User: The target is the EH domain of PAN1, an actin cytoskeleton-regulatory complex protein from Yarrowia lipolytica.

Target sequence: EKQIYDGIFMAWDKKRAGAIDGDTAIKIFTQSGLNRADLEAIWTLSDPSNKGRLDRDEFAVAMHLIYRHLNGYPIPSRLPPELVPPSSKN

The starting design is an 88-residue minibinder: MSDEEKAIRMLERLASDPRRRSTAVRQFQLLLGAISEETKQKMVEIIKRVIRAATPAQKRHIKRLLSRAQRAAPSPEVEELLRELEAQ

Modelled complex:
């Protein structure tokens, strides 16, 4: 699972900035077939401080939520504690 | 090995596992805008093999995934794969 998410991250982070900006993330998420409301919900859970970008760990959270949603699971209203990335814990 | 070569290898690994055929399709969809035209062509051929090997239930699921993606962000690659599904 992690290798799958990391592969997508690396392909899009061509500059090796260590993060995917919001414009790129919208393009990625739209290509997965998510509508606007679902995109916004997943973004809010993945970038709670509204930095405008997702680091590798935050991107993996977003990808996990997308894969679950495409498999029929609802997008949660809150990120489960086990999915909170280390970089977002303060 | 280049990032695109690594991506092709990962996709081939997913495509060869009967349990992960829909995951292979999702991986391709999420890589589509980040990869070269040459790599797109290689990956389309991999996904066509996935489609031809898929069970009827898997084909229905793959069609739903590709149809959602095509409505959200039309691409010639997804259109080609949808045509492959219809030919099955």

Where does it sit?

Expert: The site is mostly helical, with target residues I8, W12, I28, M63, Y67 and L70 providing nonpolar surface alongside polar Q31 and N71. The binder's second helix makes most of the contacts. The structures and binding effects are all predictions and may be mistaken.

User: What happens with the binder mutations Q27H, Q29N and V78R?

Expert: Predicted affinity increases, and this variant becomes the incumbent, the design that further mutations build on. In binder helix 2, H27 keeps the glutamine's contact with target I8, while N29 loses a backbone hydrogen bond to target Q31. Binder R78, in helix 5, now grazes that glutamine, and binder R20 gains a salt bridge to target E1. No single mutation can take the credit.

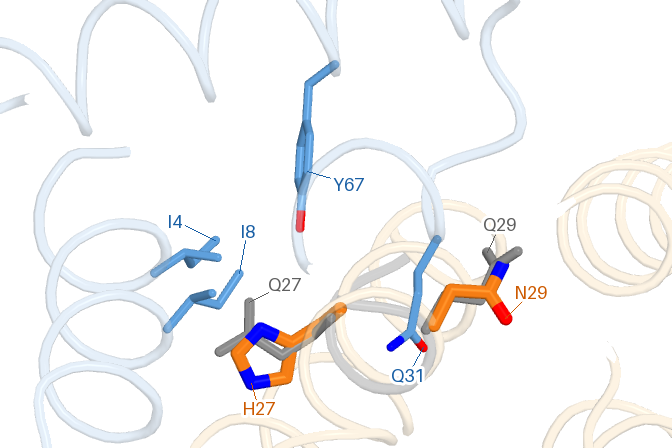
Q27H and Q29N near target I4, I8, Q31 and Y67, with old side chains gray, new ones orange and target residues blue. The close-ups each come from a single predicted structure, whose polar contacts are dashed; the discussion ignores those that don't recur across predictions.

User: What about G33I?

Expert: It is predicted to weaken binding greatly. The helix 2 glycine only brushes target W12, and with isoleucine the binder cannot be placed reliably. A side chain that branches close to the backbone may fit poorly here.

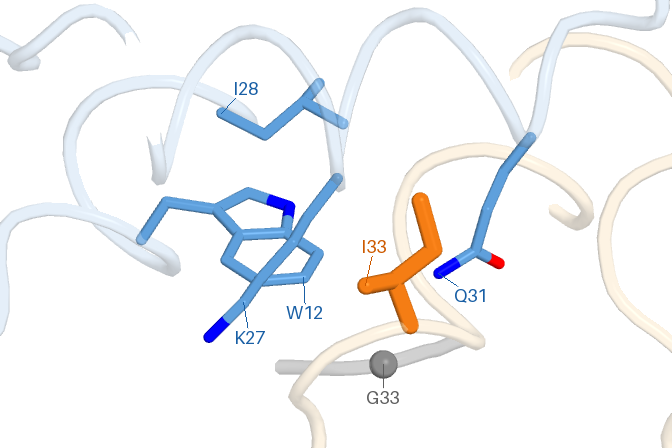
G33I laid onto the earlier pose, beside target W12, K27, I28 and Q31.

User: And R20I with A34E?

Expert: Predicted affinity decreases sharply, and no dependable pose emerges. The variant removes the loop arginine that pairs with target E1, and the helix 2 alanine that nestles against target A11 and W12. Glutamate may be too large and charged for that spot, though either mutation could be responsible.

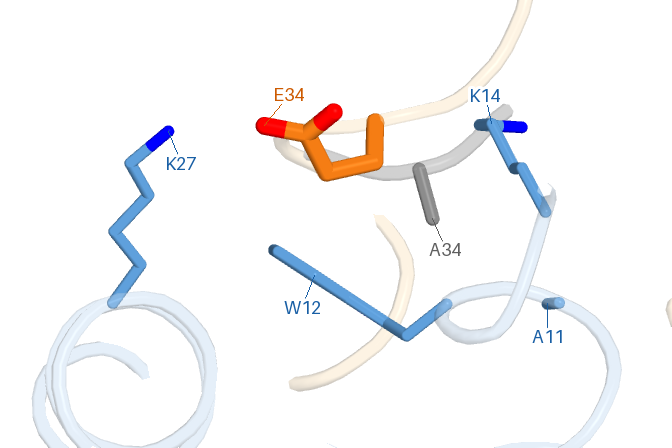
A34E with target A11, W12, K14 and K27.

User: Does A73S change anything?

Expert: It is predicted to be harmless, with no gain, so the incumbent stays. Alanine and serine alike only skim target Q31 from this loop.

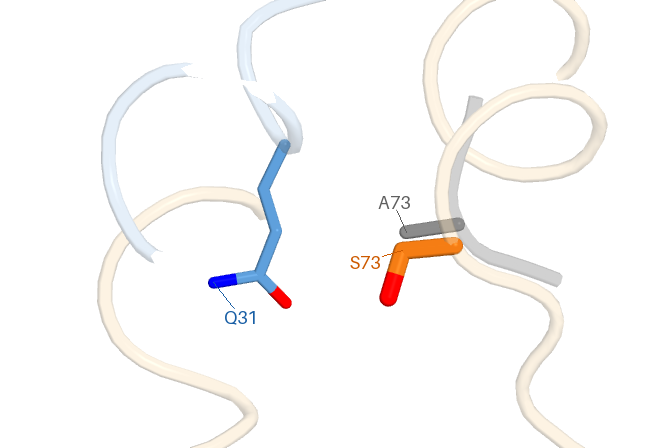
A73S next to target Q31.

User: How do R20P and L30Q fare?

Expert: Together they are predicted to weaken binding. Binder L30, in helix 2, lies among target I8, I28, Q31, S32, M63 and Y67. Glutamine retains only the contact with target M63 and the backbone hydrogen bond to target W12, suggesting that an amide suits this largely nonpolar pocket poorly. However, proline also removes the salt bridge to target E1, and binder L14 leaves target I4.

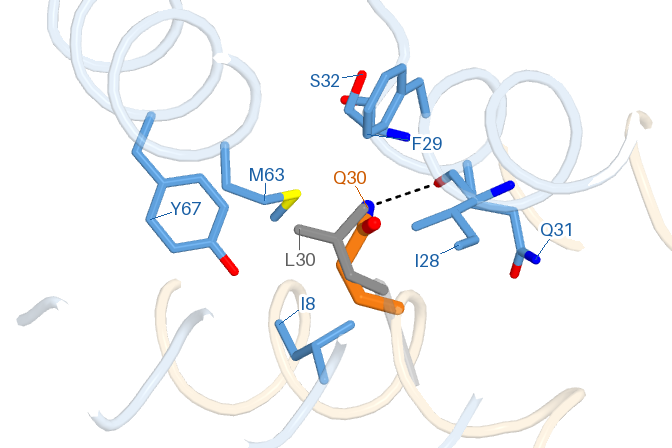
L30Q among target I8, I28, F29, Q31, S32, M63 and Y67.

User: What if H27Q restores the original glutamine?

Expert: Predicted affinity is about unchanged, and histidine stays. Both residues touch target I8, and glutamine adds hydrogen bonds to target Y67 and the backbone of target I4 without evident benefit. This suggests the earlier gain owes more to Q29N, V78R or both.

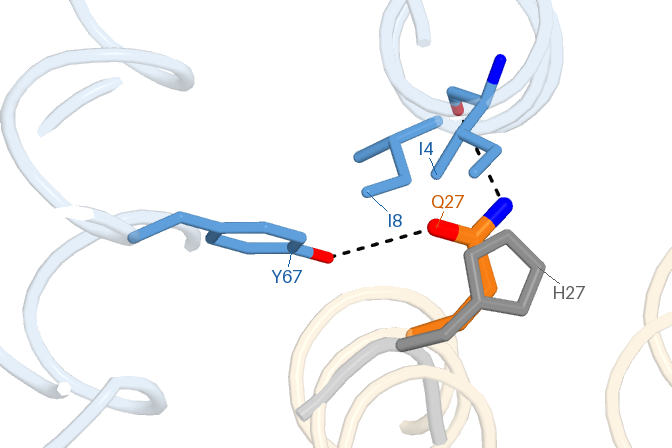
H27Q with target I4, I8 and Y67.

User: What do L30S, L31F and A34L do together?

Expert: They are predicted to be very harmful, leaving the binder's placement uncertain. Serine replaces the pocket leucine, phenylalanine enlarges a residue resting on target I8, and leucine adds bulk against target A11 and W12. Lost packing and crowding are both plausible, but cannot be separated.

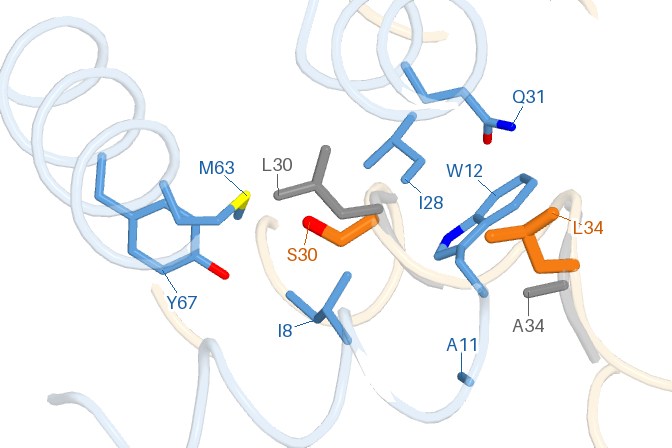
L30S and A34L laid onto the earlier pose, with target I8, A11, W12, I28, Q31, M63 and Y67.

User: And D3S, in helix 1?

Expert: Predicted affinity holds steady, and the incumbent remains. The aspartate touches target M10 and forms a salt bridge with target R16, whereas serine just brushes target M10 and A11. That charge pair appears dispensable, perhaps because water competes for it.

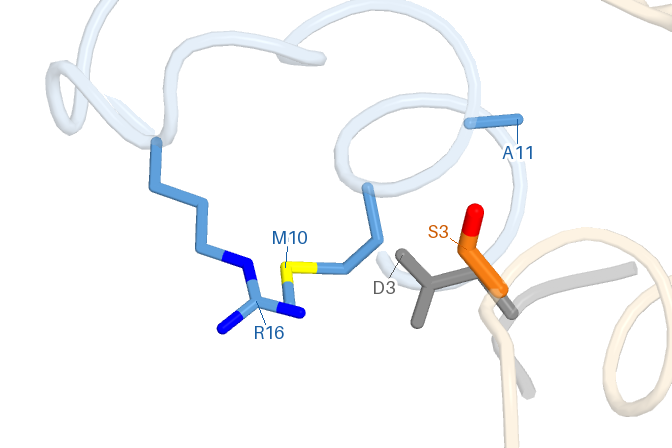
D3S near target M10, A11 and R16.

User: What does reversing a charge with R78E do?

Expert: It is predicted to be harmful. The arginine's faint contact with target Q31 disappears, and binder L30 also loses its contact with that residue. Arginine may help settle this edge of the interface, although so light a touch is an incomplete explanation.

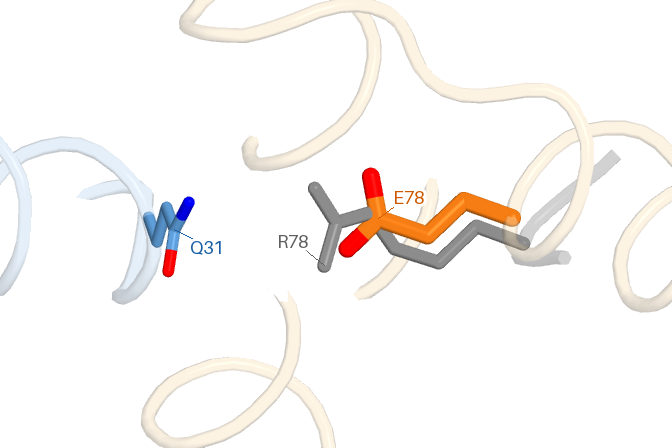
R78E and target Q31.

User: How about D3N, L32K and A34E?

Expert: Predicted affinity decreases steeply, with no trustworthy pose to inspect. The mutations remove the charge facing target R16, put lysine in helix 2 near target Q31, and replace the alanine beside target A11 and W12. Both variants containing A34E fare badly, which casts suspicion on it without isolating it.

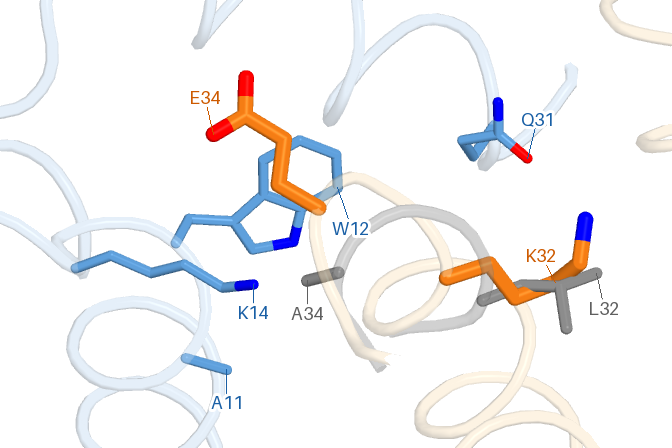
A34E and L32K with target A11, W12, K14 and Q31.

User: What follows from R13N and G33Y?

Expert: This pair is predicted to weaken binding. Asparagine loses the helix 1 arginine's slight contact with target Q3, while tyrosine leans on target W12 more fully than glycine does. The binder shifts, gaining contacts with target S32 and Y67 but losing others, including those with target I4 and R16. Accommodating the ring may cause that shift.

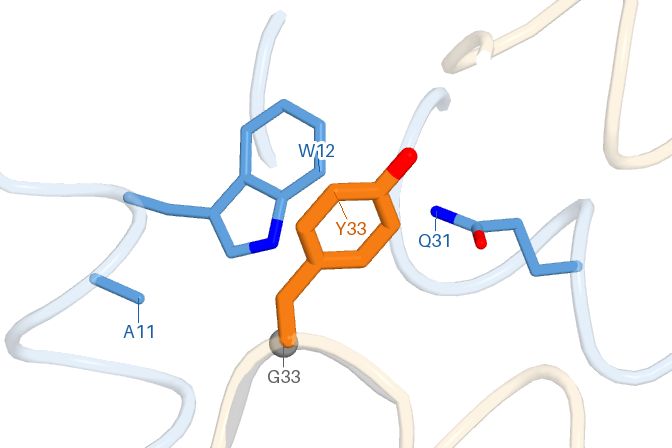
G33Y with the old binder laid onto the new pose, near target A11, W12 and Q31.

User: And R26I with L30G?

Expert: The combination is predicted to be helpful and becomes the incumbent. In helix 2, isoleucine keeps the arginine's contacts with target Y67 and L70 but drops its hydrogen bond to target N71. Glycine gives up the leucine's pocket contacts, retaining the backbone bond to target W12. Meanwhile, binder S22 hydrogen-bonds to target N71, and binder H27 reaches target I4 and bonds to target Y67. These gains may outweigh the vacated pocket.

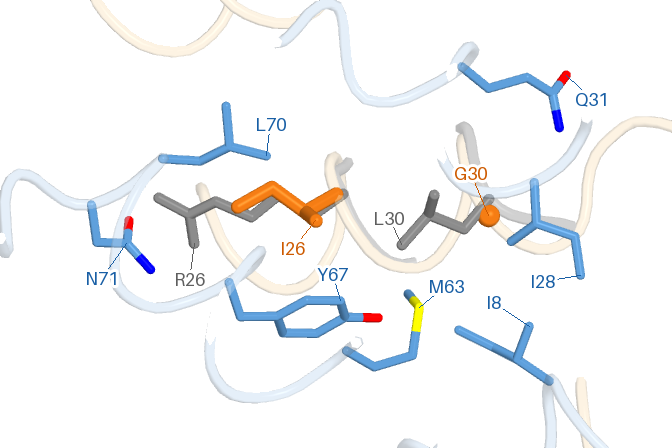
L30G and R26I among target I8, I28, Q31, M63, Y67, L70 and N71.

User: What about I26F, H61L and R68F?

Expert: They are predicted to weaken binding severely, and the complex has no reliable arrangement. In helix 4, binder H61 and R68 hydrogen-bond to the backbone of target L70 and G33, respectively, which their nonpolar replacements' side chains cannot do. Phenylalanine at binder position 26 might also crowd target L70. Each mutation's share is unknown.

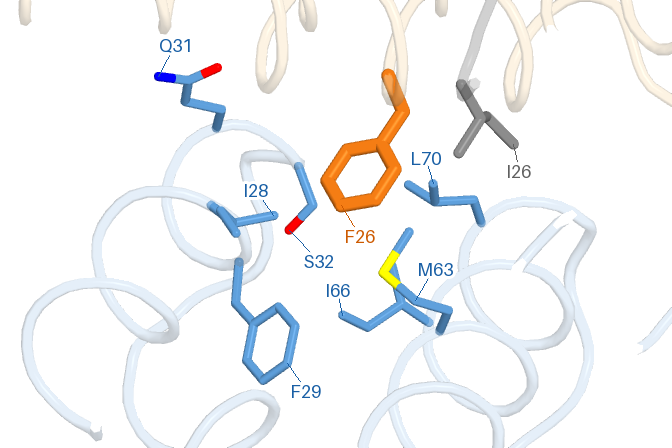
I26F with target I28, F29, Q31, S32, M63, I66 and L70.

User: What happens when G30L puts leucine back?

Expert: Predicted affinity increases, making this the incumbent. Leucine keeps the backbone bond to target W12 and regains target I8, I28, Q31, S32 and Y67, so filling the pocket appears worthwhile. This variant differs from the incumbent that preceded R26I and L30G only by R26I, which credits that earlier gain to isoleucine.

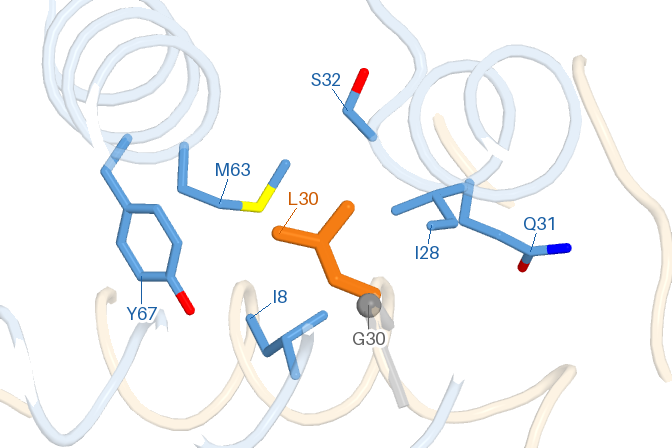
G30L among target I8, I28, Q31, S32, M63 and Y67.

User: And L30F at the same position?

Expert: Predicted affinity decreases greatly. Phenylalanine keeps all the leucine's partners and adds target M63 and I66, so the contacts alone do not explain the loss. The rigid ring may be too bulky to sit comfortably in the pocket.

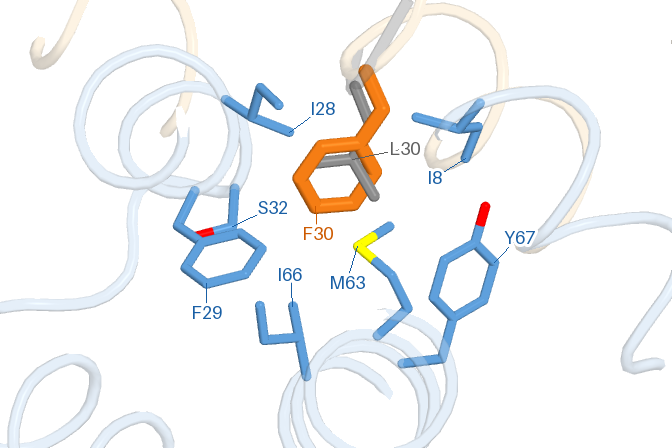
L30F among target I8, I28, F29, S32, M63, I66 and Y67.

User: How does A73Q fare?

Expert: It is predicted to be harmless, but is not carried forward. Glutamine rests against target Q31, which alanine hardly reaches, while binder L30 loses its contact and binder R78 its hydrogen bond with that same residue. The changes may simply cancel.

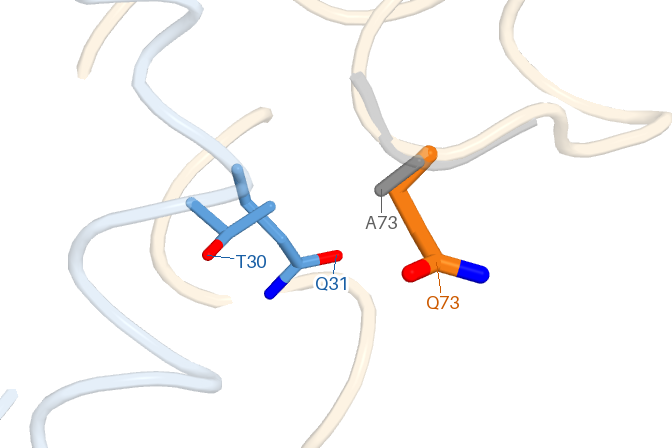
A73Q beside target T30 and Q31.

User: What does G33P do?

Expert: Predicted affinity stays about level, so glycine remains. Proline makes fuller contact with target W12 and also meets target Q31. Although proline often disrupts helices, its compact ring may fit where isoleucine, and possibly tyrosine, does not.

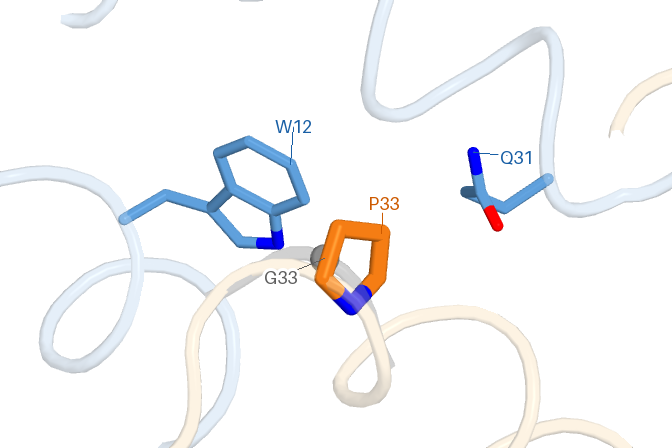
G33P beside target W12 and Q31.

User: And A34K?

Expert: This mutation is predicted to be very harmful. Lysine touches target W12 and K14, but loses the alanine's contact with target A11 and its backbone hydrogen bond to target K14. As a lone mutation, it supports the inference that this position needs a small residue, consistent with the glutamate and leucine variants.

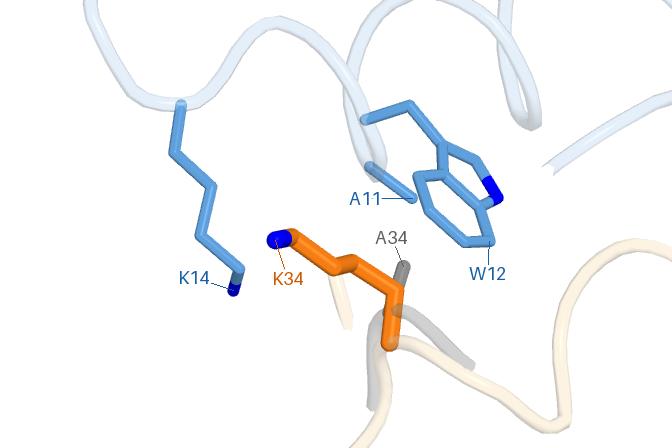
A34K with target A11, W12 and K14.

User: What about I26L?

Expert: It is predicted to weaken binding. Leucine keeps target Y67 and L70 and adds target S32, with new contacts elsewhere to target M63 and Q31. However, binder H27 and L30 lose their respective hydrogen bond and packing with target Y67, and binder H61 loses its bond to target L70. Isoleucine's shape may hold these neighbours in better register.

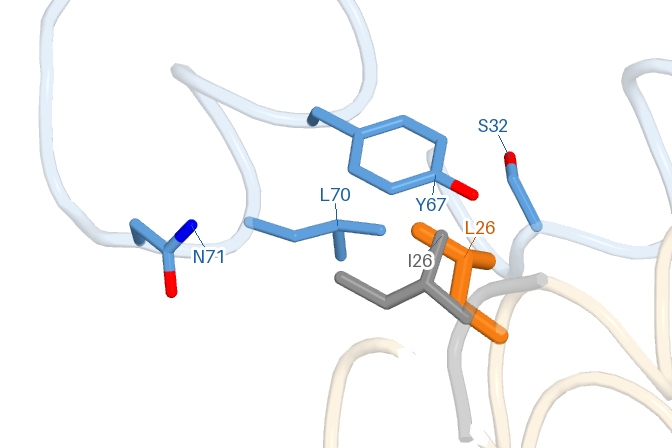
I26L near target S32, Y67, L70 and N71.

User: Which design is best overall?

Expert: It is the incumbent carrying R26I, Q27H, Q29N and V78R: MSDEEKAIRMLERLASDPRRRSTAVIHFNLLLGAISEETKQKMVEIIKRVIRAATPAQKRHIKRLLSRAQRAAPSPEREELLRELEAQ

Its predicted binding is far stronger than the starting design's, and its interface is modelled with confidence.

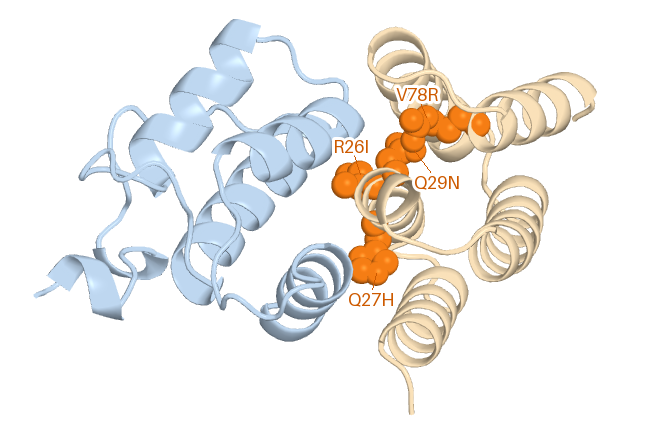
The final complex, with the target pale blue, the binder pale orange and side chains that differ from the start as orange spheres.

User: So what does this target want from a binder?

Expert: The predictions favor a closely fitted, largely nonpolar face on binder helix 2. That means isoleucine at position 26 against target Y67 and L70, leucine at 30 in the pocket by target I8 and I28, and a small alanine at 34 against target A11 and W12. Binder position 33 accepts glycine or proline, and 27 accepts histidine or glutamine.

Around that core, they favor arginine over glutamate at binder position 78. The polar binder residues H61 and R68 seem worth keeping, though that evidence comes from a combined variant, while binder positions 3 and 73 tolerate the single mutations tried.

They argue against isoleucine at binder position 33, long or charged side chains at 34, leucine at 26, and phenylalanine or, less certainly, polar residues at 30. At this site, predicted affinity appears to depend more on matching shape than on adding contacts.